Nanobody substitutions against an Archaeoglobi MoaD family protein

The surface this nanobody covers is one face of the β-sheet of a MoaD family protein from Archaeoglobi, together with the adjoining loops and the C-terminal tail. Exposed phenylalanines and a methionine make its middle hydrophobic, while polar and charged residues line the rim. All structures and binding outcomes here are computer predictions, and none has been measured.

Target sequence: MPRVKIKLFANLREIAGVKEDFVEAETLEEALREIIKKYPALEEKIFPDGELNKSLNIMVNGIHSELQKELREGDEIAIFPPVAGG

Starting nanobody, the first lead: QVQLVESGGGVVQAGGSLRLSCAASGSNIVLYFRAWYRQAPGNVRRLVAAINDDGGKTNYEDSVRGRFTISRDNAENTVSLQMNSLKPEDTAIYYCNVFYGYRDSTDVYMSWGQGTQVTVSS

Residues are numbered sequentially along each chain, without an antibody numbering scheme. Every substitution is in the binder.

1. The first design is F33I/F99W. In CDR1, F33 lies against the target's F9, M59, G62, A78 and F80, and in CDR3, F99 meets its M59, F80 and V83. The mutant is predicted to be affinity-enhancing and becomes the current lead. I33 keeps only G62 and F80, whereas W99 retains the old partners and adds the target's N57 and H64. Binder M110 loses touch with target V83. The broad indole may cover this patch better, with isoleucine making room, but the two effects cannot be separated here.

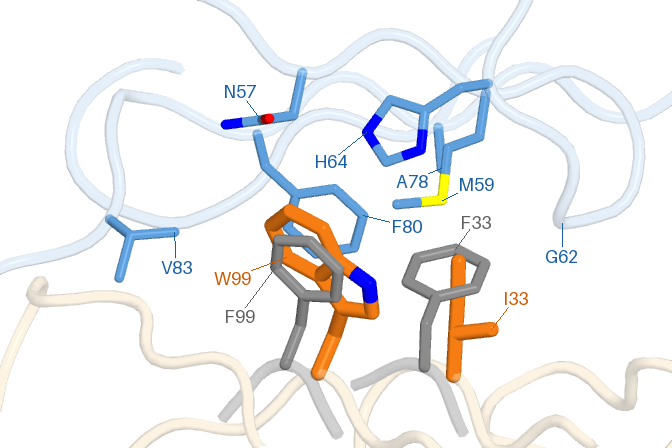
F99W and F33I near target N57, M59, H64 and F80, with old side chains in gray, new ones in orange and target residues in blue. Only one of the repeated predictions is pictured each time, with dashes for its possible hydrogen bonds; the text counts only contacts that most of the models share.

2. Y32V/V108Y alters two residues that touch the target's F80. Y32 also meets target F9, while V108 contacts target P81 and forms a backbone hydrogen bond with A84. In terms of predicted binding, this is a long step backward from the current lead. No reliable pose emerges, so we cannot tell whether losing one ring or crowding in another is responsible.

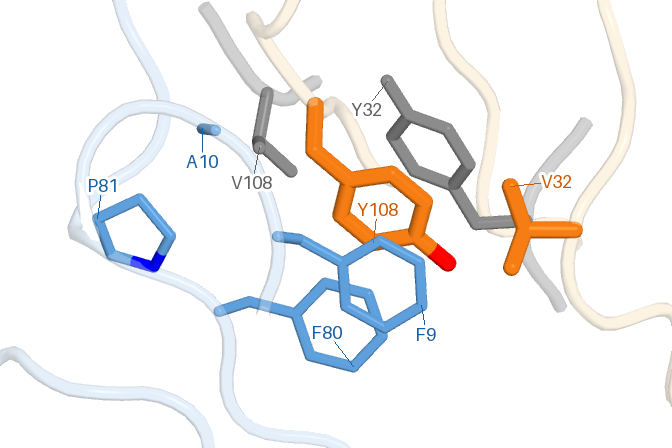
V108Y and Y32V with target F9, A10, F80 and P81.

3. A50Y/D53W/N59Q changes CDR2. A50 grazes the target's N61 and G62, D53 forms a salt bridge with its K7 while lying near E76, and N59 contacts its N61 and I63, hydrogen-bonding to the backbone of N61. The binder is expected to be much looser than the current lead. It has no dependable placement on the target. Two large rings may be more than this edge accommodates, though that is a guess.

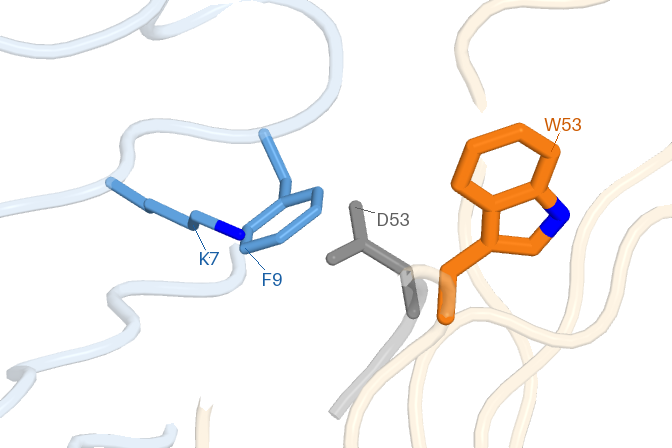
D53W near target K7 and F9, with the variant laid onto the earlier design's pose.

4. N52M/N59D replaces two CDR2 asparagines. N52 hydrogen-bonds to the target's E76, and N59 sits against its N61 and I63. The pair is modelled as an improvement and is carried forward. M52 rests against target N61, and D59 keeps both neighbors, trading the backbone hydrogen bond for a salt bridge with target R72. That charge pairing is a plausible source of the gain, but much else shifts. Binder D53 leaves target K7 and E76, and binder K57 loses its hydrogen bond to target G74. Binder D54 pairs with target K5 while approaching E20, and binder I33 reaches target M59.

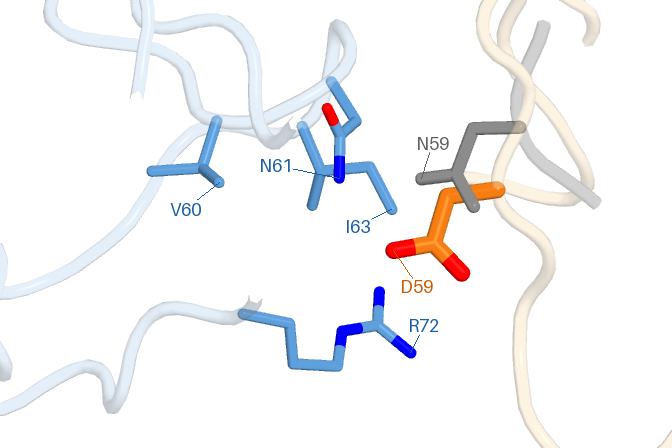
N59D with target V60, N61, I63 and R72.

5. Y32N is a single substitution of the tyrosine that spans the target's F9 and F80. The prediction classes it as strongly affinity-reducing. N32 still touches F9 but no longer reaches F80. A short polar amide is probably a poor substitute for a ring against two phenylalanines.

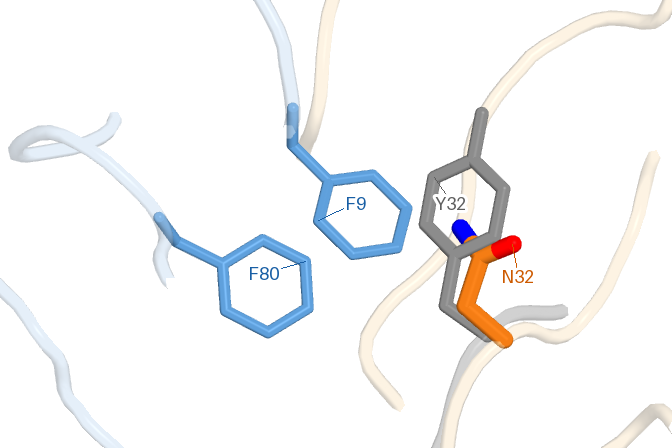
Y32N beside target F9 and F80.

6. W99Y exchanges one aromatic for another, where the indole covers the target's N57, M59, F80 and V83. For computed binding, it is a step back from the current lead. Y99 keeps the three hydrophobic partners and hydrogen-bonds to target H64, but gives up N57. Binder I33 also loses target M59, while M52 gains target E76. The new hydrogen bond apparently does not repay the smaller ring surface.

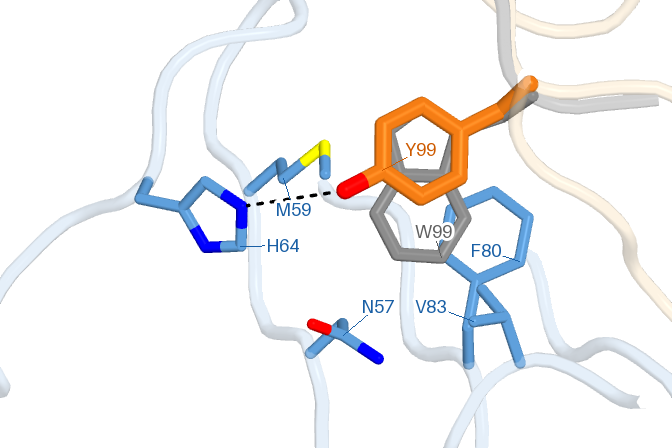
W99Y among target N57, M59, H64, F80 and V83.

7. W99T/Y109F changes the same tryptophan, along with a tyrosine that only brushes the target's V83 and A84. The model expects a far looser binder than the current lead and finds no convincing pose. Given the previous design, I suspect the loss of the indole, although Y109F may contribute.

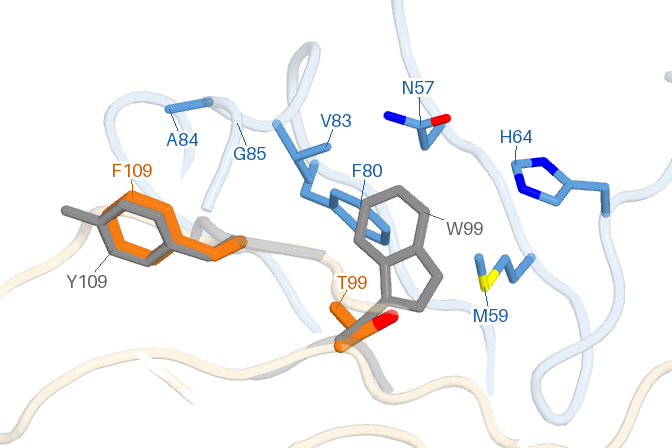
W99T and Y109F with target N57, M59, H64, F80 and V83 to G85.

8. Next comes K57W/V108I/Y109W. K57 lies along the target's N61 and E76, V108 touches its F80, and Y109 skims its V83 and A84. The calculation gives a large regression from the current lead. The complex is too uncertain to read contacts from. Either tryptophan could be awkward at the rim, but no single substitution can be blamed.

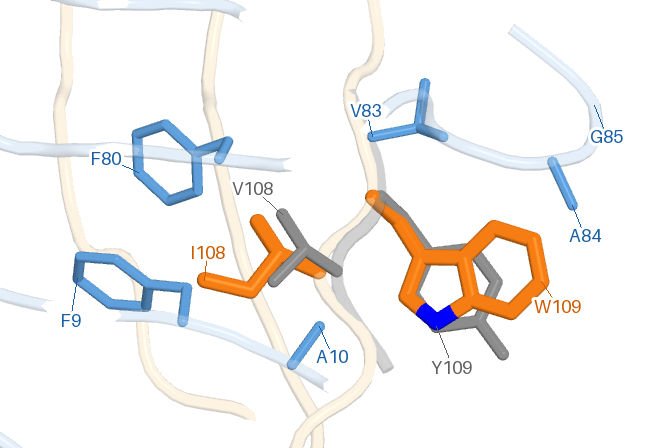
V108I and Y109W near target F9, F80, V83 and A84, with the variant superposed on the earlier design's pose.

9. Y32F/Y109H replaces two tyrosines, the first against the target's F9 and F80, the second in faint contact with its V83 and A84. This mutant is predicted to be affinity-reducing. Both new rings keep those contacts, and binder D54 loses its salt bridge to target K5. The local contacts offer little explanation, and we cannot say which tyrosine is missed.

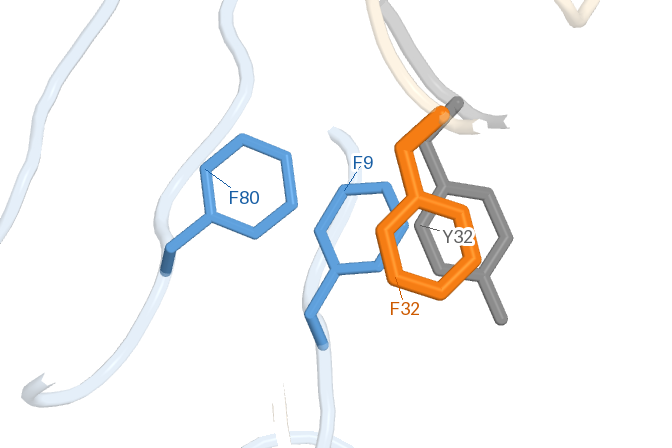
Y32F beside target F9 and F80.

10. In G55S/Y102R/V108I, the starting point is a glycine just grazing the target's E76, a tyrosine without a persistent partner, and a valine against the target's F80. In predicted binding, this is a large advance, and it becomes the current lead. S55 hydrogen-bonds to E76, while R102 makes no lasting contact. I108 touches the target's F9, F80 and P81 and forms a backbone hydrogen bond with A84. Binder D59 gains a hydrogen bond to target N61, though binder I33 loses target M59 and binder D54 leaves target K5 and nears E76. Fuller hydrophobic packing and the new hydrogen bonds could explain the gain, but none is isolated. V108I also appeared in design 8, so its companions evidently matter.

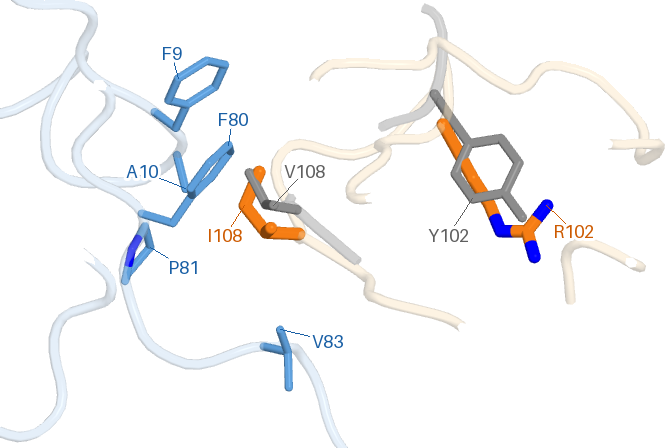
V108I and Y102R, with target F9, A10, F80, P81 and V83 drawn.

11. S55N/W99F/D107W alters the serine bonded to the target's E76, the indole over its N57, M59, F80 and V83, and an aspartate against its A84. The binder is expected to hold far more loosely than the current lead. No trustworthy pose is found. The result fits a preference for tryptophan at 99, but the starting design docks with phenylalanine there, so the other substitutions may well share responsibility.

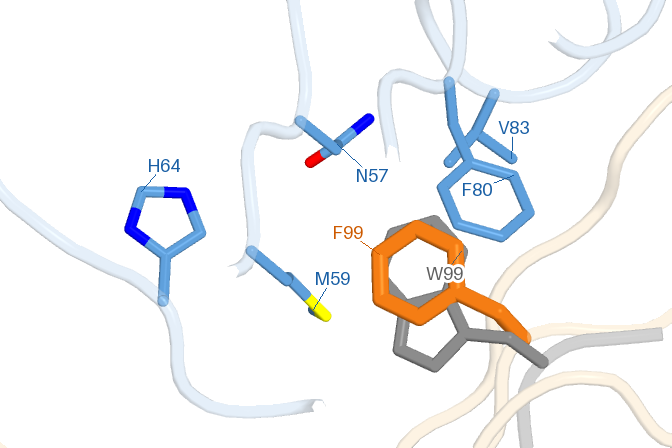
W99F among target N57, M59, H64, F80 and V83.

12. A50Q/W99I lengthens the alanine that sits against the target's G62 and puts a branched aliphatic chain in place of that same indole. It is modelled as a severe regression, with no settled binding mode. Glutamine may crowd the close approach to G62, and isoleucine probably covers too little of the hydrophobic patch.

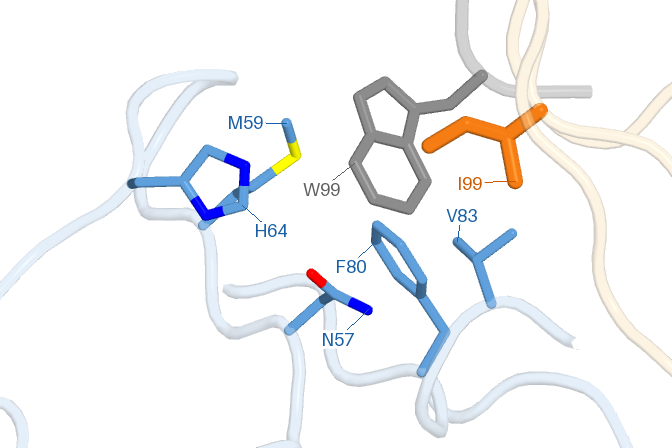
W99I with target N57, M59, H64, F80 and V83.

13. D54G/K57L/D107I removes three charges. D54 pairs with the target's K7 while lying near its E20 and E76, K57 runs along its N61, G74 and E76, and D107 touches its A84. The computed effect is strongly affinity-reducing. G54 hardly reaches K7, L57 loses G74, I107 keeps A84, and binder I33 regains target M59. The lost salt bridge may matter, as may putting leucine beside the acidic E76, but their shares are unknown.

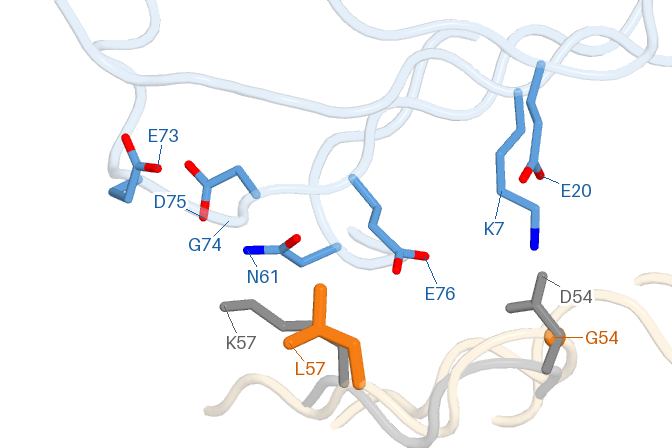
K57L and D54G near target K7, E20, N61, G74 and E76.

14. D107Y/I108P changes the segment along the target's tail. D107 touches target A84, and I108 contacts target F9, F80 and P81 while hydrogen-bonding to the A84 backbone. Predicted binding falls well behind the current lead. P108 keeps F80 and P81 but loses F9 and the hydrogen bond, and binder Y109 loses A84. New hydrogen bonds from Y107 and binder T106 to the backbone of target P82 and A10, respectively, do not compensate. Proline has no amide hydrogen and restricts the backbone, which may spoil the pairing with the tail.

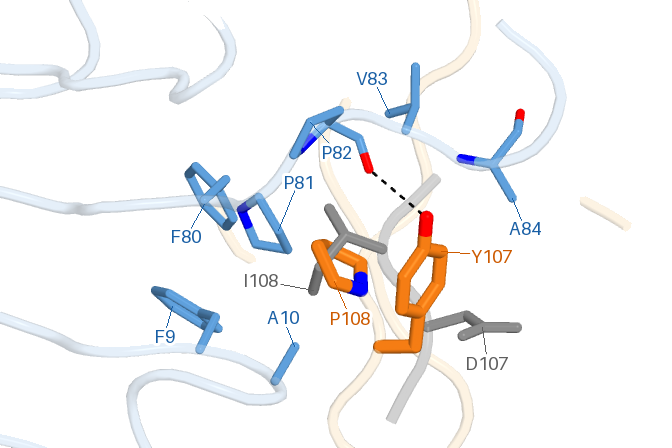
I108P and D107Y with target F9, A10 and F80 to A84.

15. D53S replaces an aspartate that by now has no regular partner on the target. The binder is predicted to be tighter than the current lead, and the substitution is kept. S53 makes no stable contact either, though binder I33 recovers target M59. Direct contacts do not explain the gain. Removing a negative charge from a loop facing the target's E76 may help indirectly.

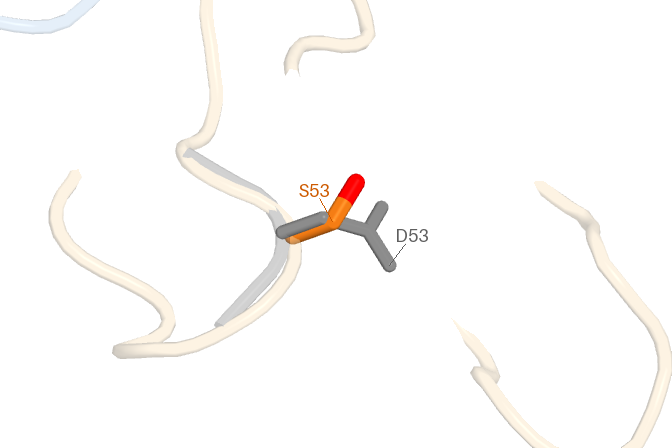
D53S, with no target residue close enough to be drawn.

16. Y32K/A50G changes the ring against the target's F9 and F80 and the methyl group against its G62. The model returns a large regression from the current lead. K32 still touches both phenylalanines but brings a positive charge near target R13, and G50 only skims target N61, G62 and I63. Binder I108 loses target P81, while binder K57 gains a hydrogen bond to target G74 and binder D59 a salt bridge to target K69. Charge repulsion and poorer packing probably outweigh these additions.

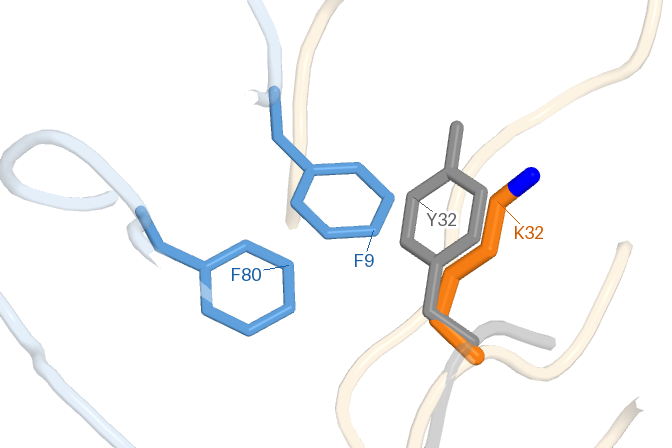
Y32K beside target F9 and F80.

The best design overall is design 15, which carries F33I/N52M/D53S/G55S/N59D/F99W/Y102R/V108I. It is predicted to bind far better than the start, with a confidently modelled interface.

Final sequence: QVQLVESGGGVVQAGGSLRLSCAASGSNIVLYIRAWYRQAPGNVRRLVAAIMSDSGKTDYEDSVRGRFTISRDNAENTVSLQMNSLKPEDTAIYYCNVWYGRRDSTDIYMSWGQGTQVTVSS

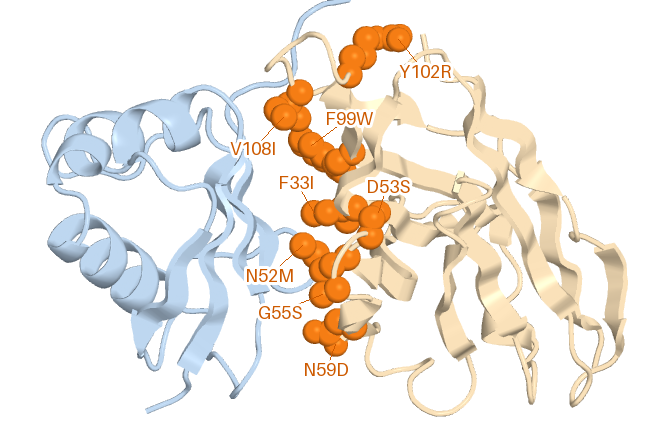
The whole final complex, with the target in pale blue, the binder in pale orange and side chains that differ from the start as orange spheres.

The predictions favor a binder that covers the target's F9, M59, F80 and V83 with well-fitted hydrophobic side chains. The clearest preferences, each supported by a single substitution, are tryptophan at binder position 99 and tyrosine at 32. Isoleucines at 33 and 108 complete this core, with the backbone of 108 bonded to target A84, although both arrived alongside other changes.

At the rim, the favored arrangement has binder S55 hydrogen-bonding to target E76, D59 pairing with target R72, M52 and K57 lying along target N61 and E76, and a small alanine at 50 against target G62. Neutral serine is preferred to aspartate at 53. The predictions argue against smaller side chains at 99 and asparagine at 32. More tentatively, since these came in combinations, they disfavor lysine at 32, proline at 108, removing the charges at 54 and 57, and added bulk at 50, 53, 57, 107 or 109.